The target was the core-binding (CB) domain-containing protein from Pirellulaceae.

Target sequence: MPTSLESLVTKYLRSGNPAQRTREEYLTTLRKWSRWDGAVPLEELGRKEIREFLDWVHEDAATRQGTNPGRTANKIRSHLRAALSWA

Starting minibinder sequence: SEEEEYAKMSLEELGEAIRREFREKGKYPSLPVRALKKKAWPLGMSKEEQIALIEKMIEKTKEDIKEDPSQKEQNEKLIETLNQLIKSVKLQ

The two are predicted to dock like this:
């Protein structure tokens, strides 16, 4: 059983063997996770923590010209849902 | 708010808040960790500088074990948590 979100996503990607572009998108999600908090144990990671992270992603994207904050946050949510559902 | 109080703290004070919250609550101290990361960005701290700060927290915790062995198990768990935080910084 993975103990962190990083190890969970890494195992998920190995199981599915997706194309390189997809892997890079998940890696970007993990880098944002690491910039925000990153080390919360998976057993302490609940819907509140994920909501707060996605809110941060939305706000961070909104500070950048040429981004779509809602789409950025929705893509990252889909990555987390896929990995967590697989587990 | 608690988040506003952490935002006012120095890097050194945030390191102490992280250690204090872990000991008091027995859980990963998300709020002061996030505050520390938010403060590091405007200062332009490299990954290596962030890791050095966390290693200083580990060394202080090792000293705490020596001074108060009755809290050894809790402080060892804190060191483990701080090591995971270092791994997270390396992924940034």
């Amino acid at each position: 059983m993975p103990t962190s979100l990083e190890s969970l996503v890494t195992k998920y990607l190995r199981s599915g063997n997706p194309a390189q572009r997809t892997r890079e998108e998940y890696l970007t999600t993990l880098r944002k996770w690491s910039r925000w908090d990153g080390a919360v144990p998976l057993e302490e990671l609940g819907r509140k923590e994920i909501r707060e992270f996605l809110d941060w992603v939305h706000e961070d994207a909104a500070t950048r010209q040429g981004t779509n904050p809602g789409r950025t946050a929705n893509k990252i949510r889909s990555h987390l849902r896929a990995a967590l559902s697989w587990a | 708010s608690e988040e506003e109080e952490y935002a006012k703290m120095s890097l050194e004070e945030l390191g102490e808040a992280i250690r204090r919250e872990f000991r008091e609550k027995g859980k990963y101290p998300s709020l002061p960790v996030r505050a520390l990361k938010k403060k590091a960005w405007p200062l332009g701290m490299s990954k290596e500088e962030q890791i050095a700060l966390i290693e200083k927290m580990i060394e202080k915790t090792k000293e705490d074990i020596k001074e108060d062995p009755s809290q050894k198990e809790q402080n060892e768990k804190l060191i483990e948590t701080l090591n995971q935080l270092i791994k997270s910084v390396k992924l940034q």

All structures were computed, and every statement about binding is a prediction from a modeled interface, not a measurement.

## Round 1: L91→F

The replacement L91→F, in binder helix 5, left predicted binding essentially unchanged. Leucine had packed against target E6 and S34, whereas phenylalanine lay against L30 and R31. One set of packing contacts apparently substituted for another, and the starting design remained the parent sequence.

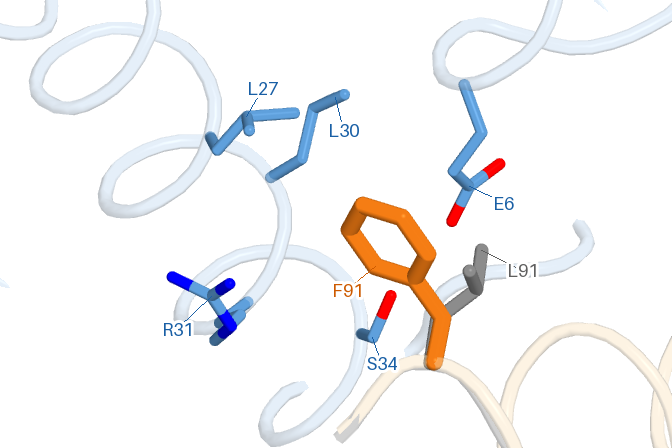
L91→F near target E6, L30, R31 and S34, with the old side chain gray, the new one orange and target residues blue. Dashes in these pictures mark polar contacts in a single prediction; only those that persist from model to model count as bonds in the text.

## Round 2: S30→K

With S30→K in helix 3, predicted binding was greatly reduced. Serine had formed a hydrogen bond with target D37, but the variant could not be placed reliably on the target. Although lysine can pair with aspartate, its long side chain may have been too large for this site.

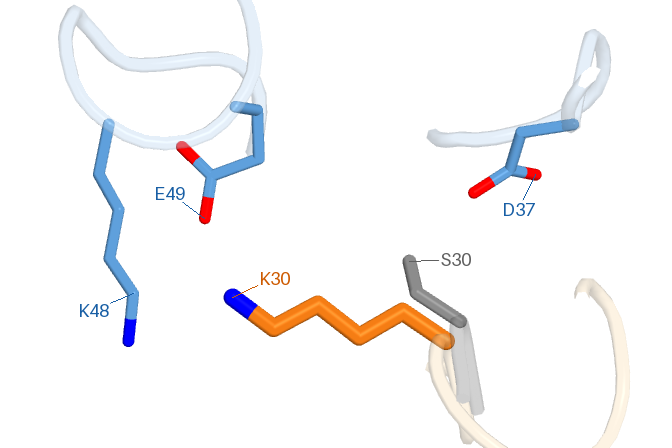
S30→K overlaid on the parent pose, near target D37, K48 and E49.

## Round 3: L91→A

L91→A ranked far worse. Leucine had rested on target E6 and S34, and with alanine no dependable complex emerged. Given that phenylalanine had been tolerated, the position probably needed more nonpolar bulk than a methyl group supplied.

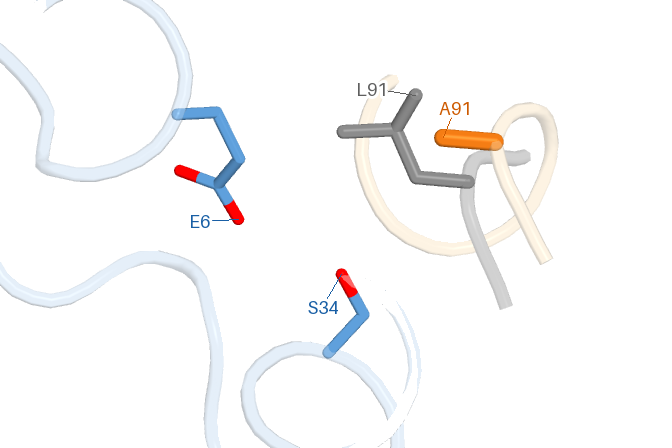
L91→A overlaid on the parent pose, beside target E6 and S34.

## Round 4: K62→R

Predicted binding was improved by K62→R in helix 4, and this variant became the parent sequence. Neither residue touched the target consistently, so the contacts did not explain the gain. The hydrogen bond from binder S30 to target D37 disappeared, suggesting that it was dispensable and that its loss alone did not account for round 2.

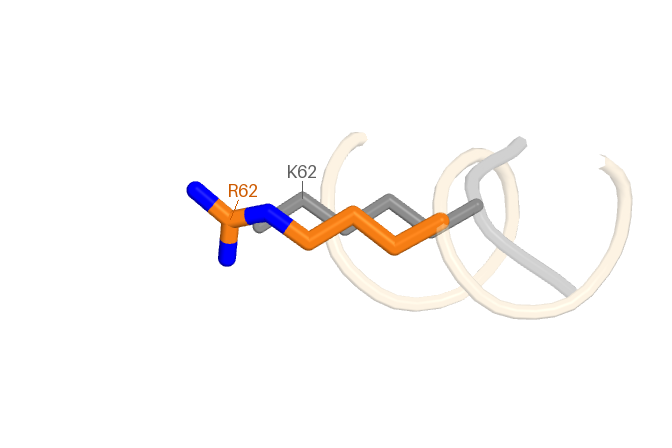
K62→R, with no target residue close enough to be drawn.

## Round 5: L91→W and Q92→T

Together, L91→W and Q92→T decreased predicted affinity. In the current parent, L91 contacted target E6, L30 and S34. Tryptophan hydrogen-bonded to E6 and packed against E6, L27, L30 and R31, while threonine at the binder's C-terminus kept glutamine's contacts with S34 and R35. The broader contact brought no net benefit, and neither replacement could be singled out as the cause.

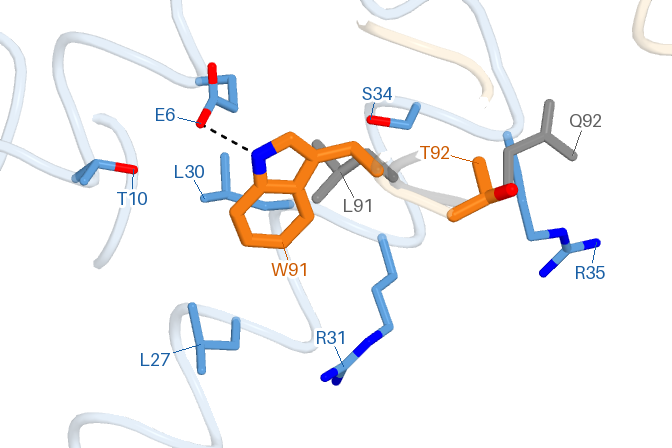
L91→W and Q92→T among target E6, L27, L30, R31, S34 and R35.

## Round 6: R34→E

R34→E in helix 3 was predicted to be severely damaging. Arginine had formed salt bridges with target D37 and E52 and packed against W36 and D37. The variant had no well-defined binding mode, probably because glutamate turned attraction to those carboxylates into repulsion.

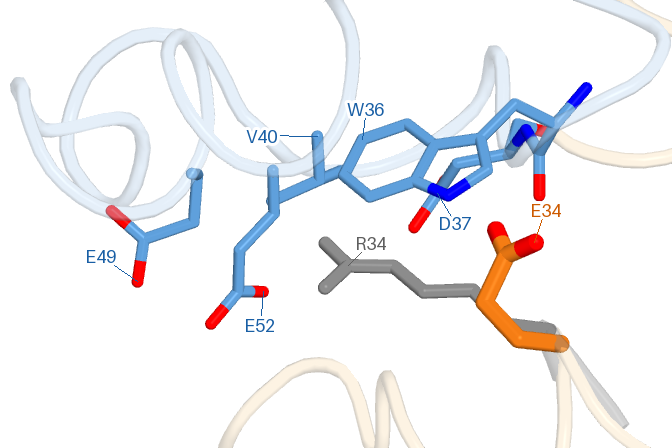
R34→E overlaid on the parent pose, near target W36, D37 and E52.

## Round 7: K37→E

Predicted affinity fell sharply with K37→E, also in helix 3. Lysine had hydrogen-bonded to the backbone of target S34 and D37 and lain against D37. Glutamate cannot donate hydrogen bonds to backbone carbonyls and would bring negative charge toward D37, which may explain why the variant's placement was uncertain.

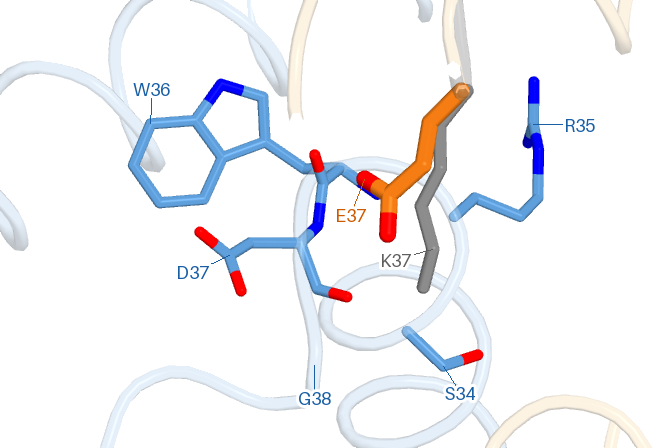
K37→E overlaid on the parent pose, beside target S34 through G38.

## Round 8: R34→Y

R34→Y also ranked far below the parent sequence, and no reliable complex was obtained. Tyrosine could in principle pack against target W36, but it could not reproduce arginine's salt bridges to D37 and E52. Avoiding a negative charge therefore seemed insufficient at this position.

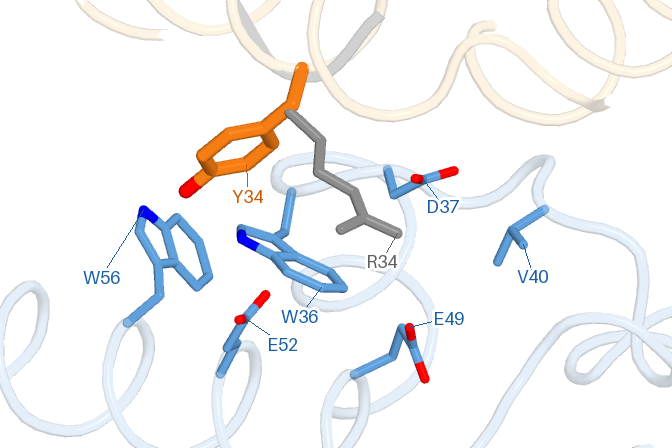
R34→Y overlaid on the parent pose, near target W36, D37, E52 and W56.

## Round 9: R34→H and Q84→G

The pair R34→H and Q84→G greatly reduced predicted binding, leaving the binder without a clear position on the target. Histidine is shorter than arginine and mostly neutral, making it a poor partner for target D37 and E52. Q84 had only grazed target A39, but glycine could have destabilized helix 5. The two effects were not separated.

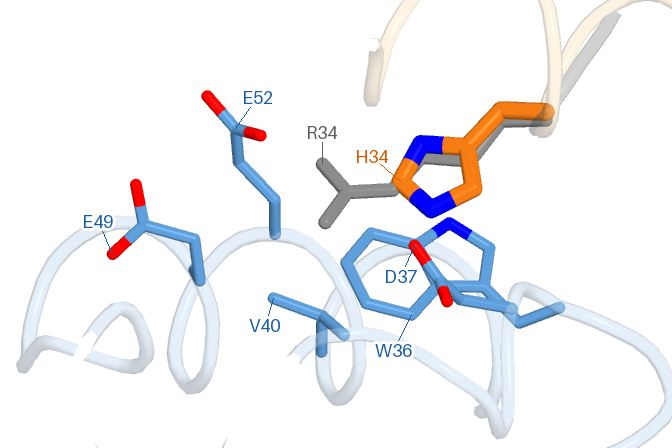
R34→H overlaid on the parent pose, near target W36, D37 and E52.

## Round 10: L91→V

L91→V was expected to hurt binding. Valine touched the same target residues as leucine, E6, L30 and S34, and the hydrogen bond between binder S30 and target D37 returned. The contacts thus offered no clear explanation, although a shorter side chain with lower helix propensity may have fitted less well, in keeping with the larger loss for alanine.

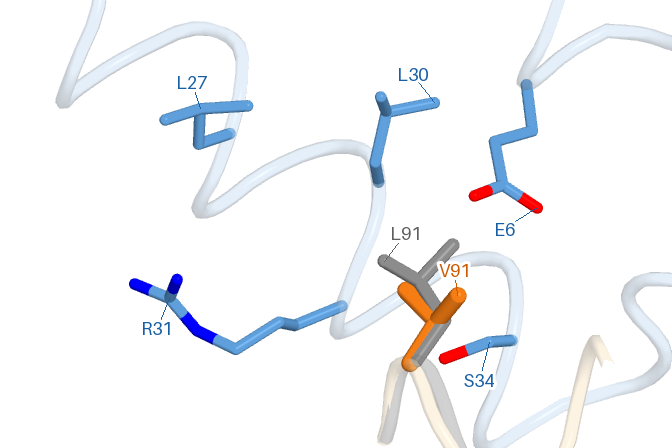
L91→V near target E6, L30 and S34.

## Round 11: L85→E

A large drop in predicted affinity followed L85→E in helix 5. Leucine had made only marginal contact with target A39, yet the variant yielded no trustworthy complex. So small a contact hardly explained the loss. Glutamate may have disturbed the binder's own packing or been repelled by nearby target D37.

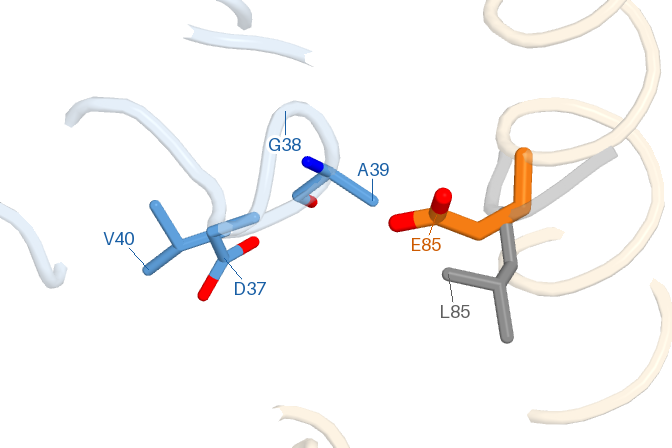
L85→E overlaid on the parent pose, beside target D37 through V40.

## Round 12: W41→Q

W41→Q in helix 3 was predicted to be tolerated, ranking about level with the parent sequence, which was retained. Tryptophan had packed against target R35, which glutamine only brushed, and binder R34 lost its packing against target D37. The large aromatic ring appeared to contribute little.

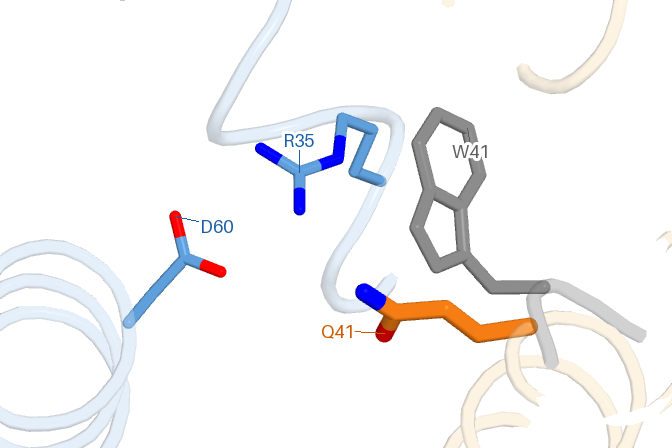
W41→Q near target R35 and D60.

## Round 13: S88→T and Q92→E

Combining S88→T with Q92→E greatly reduced predicted binding. In helix 5, threonine extended serine's contact with target G38 to include S34 and A39. Glutamate at position 92 still lay against target S34 and R35. The contacts did not account for the decline, which could have come from threonine's added bulk, the new negative charge or both.

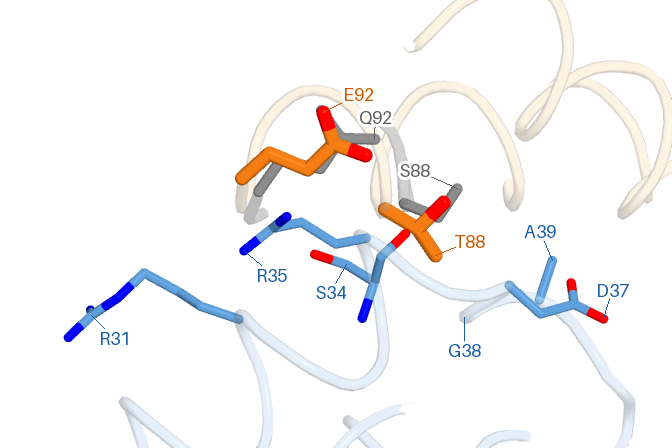
S88→T and Q92→E near target S34, R35, G38 and A39.

## Round 14: Y28→E

The loop replacement Y28→E ranked far worse. Tyrosine had hydrogen-bonded to target D37 and packed along D37, A39, V40 and P41, with a backbone hydrogen bond to E44. The variant's pose was unreliable. Glutamate lacked the broad ring that covered this target loop and probably also met repulsion from D37 and E44.

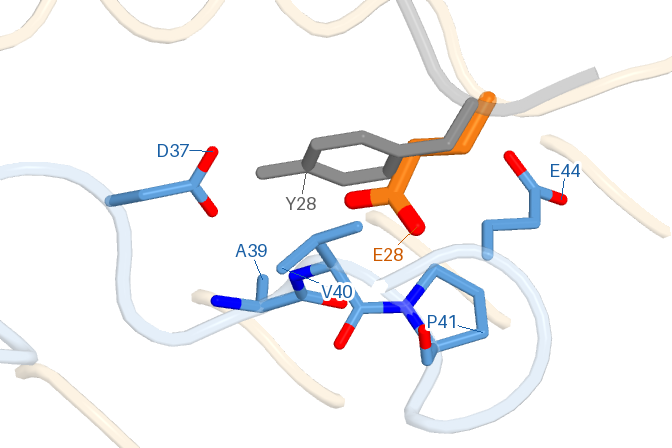
Y28→E overlaid on the parent pose, against target D37, A39, V40, P41 and E44.

## Round 15: K27→E

In the same binder loop, K27→E was predicted to be highly damaging. Lysine had made only slight contact with target E44, but with glutamate no convincing complex formed in the model. Charge acts beyond direct contact, so reversing it near E44 was a plausible cause.

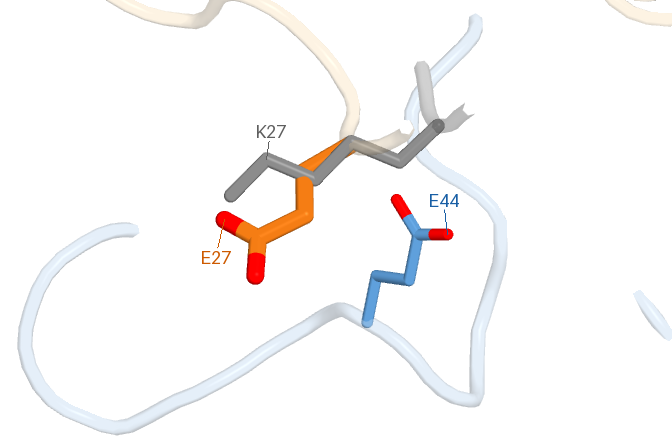
K27→E near target E44.

## Round 16: Y28→K and S88→H

Predicted affinity decreased steeply with Y28→K and S88→H, and the binding mode became uncertain. Lysine suited the charge of target D37 and E44 but lacked tyrosine's flat surface for A39, V40 and P41. Histidine may also have been too bulky where serine had met target G38. Either replacement could have been responsible.

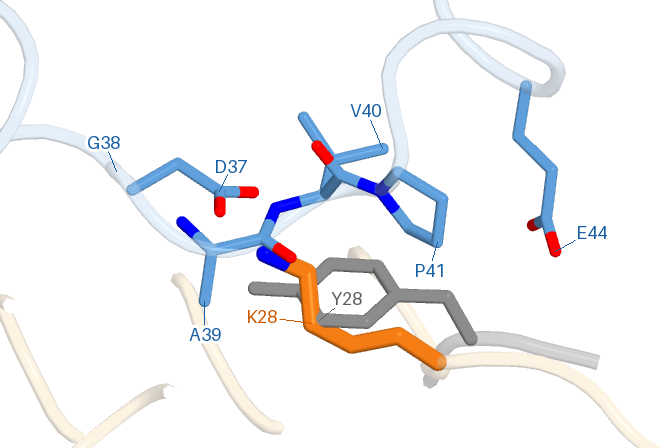
Y28→K overlaid on the parent pose, beside target D37 through P41 and E44.

## Round 17: Y28→R and W41→R

The variant carrying Y28→R and W41→R ranked far worse and could not be positioned reliably. It gave up tyrosine's contacts along the target loop from D37 to P41 and tryptophan's packing against target R35. Position 28 was the likelier cause, since every variant lacking Y28 had fared poorly whereas W41→Q had been tolerated.

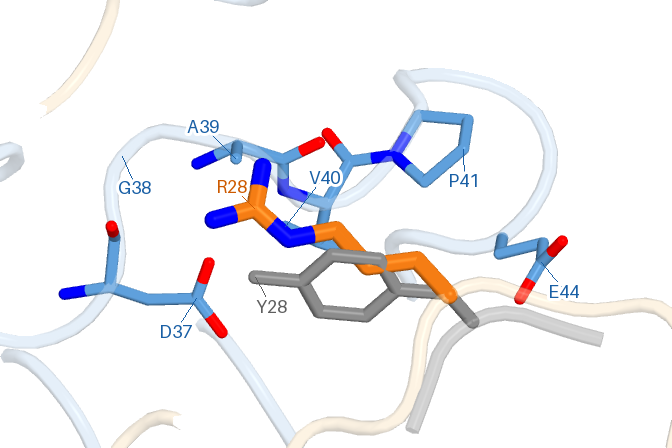
Y28→R overlaid on the parent pose, beside target D37 through P41 and E44.

## Round 18: W41→R and S88→T

W41→R with S88→T improved predicted binding, and both were carried forward. Arginine exchanged tryptophan's packing against target R35 for a salt bridge with D60, despite lying near the like-charged R64. Threonine touched target S34, G38 and A39, where serine had touched only G38. Either or both could have produced the gain. Their success together pointed to Q92→E and Y28→R as the likely liabilities in rounds 13 and 17.

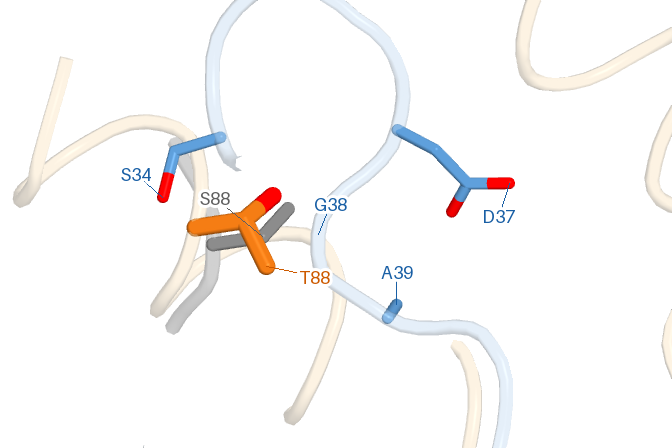
S88→T near target S34, D37, G38 and A39.

## Final design and target preferences

The best design carried W41→R, K62→R and S88→T. It ranked far better than the starting design, and its interface was predicted with confidence.

Final sequence: SEEEEYAKMSLEELGEAIRREFREKGKYPSLPVRALKKKARPLGMSKEEQIALIEKMIEKTREDIKEDPSQKEQNEKLIETLNQLIKTVKLQ

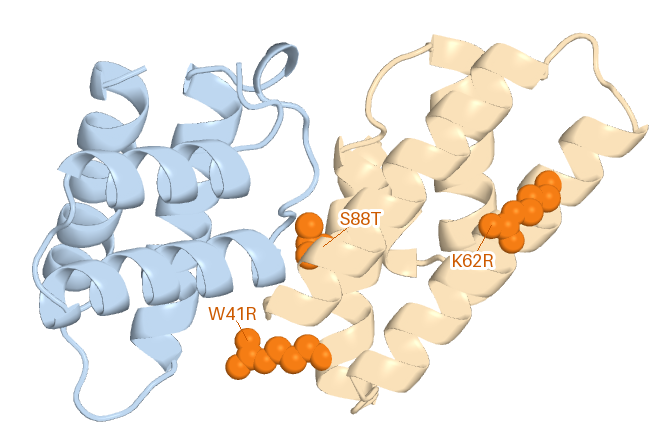
The final complex, with the target pale blue, the binder pale orange and the side chains that differ from the start shown as orange spheres.

The predictions favored a binder organized around target D37 and its neighboring loop. Binder position 28 called for tyrosine, whose ring covered A39, V40 and P41 while its hydroxyl could bond to D37. Position 34 called for arginine, bridging target D37 and E52, and position 37 suited lysine, a donor to the backbone of target S34 and D37.

Around this center, the predictions favored leucine or phenylalanine at binder position 91 over smaller side chains, and neutral glutamine at 92 against target S34 and R35. Arginine at 41, reaching target D60, and threonine at 88, against the target loop, were advantageous as a pair. Arginine at 62 helped without any evident contact.

The clearest feature to avoid was added negative charge: every variant with a new glutamate, at binder position 27, 28, 34, 37, 85 or 92, ranked far worse, although the last also carried a second replacement. Positive charge was no general remedy, since lysine at 30 and the variants with lysine or arginine at 28 also ranked far worse. The predictions favored it where the side chain had room and could reach a target carboxylate without displacing important packing.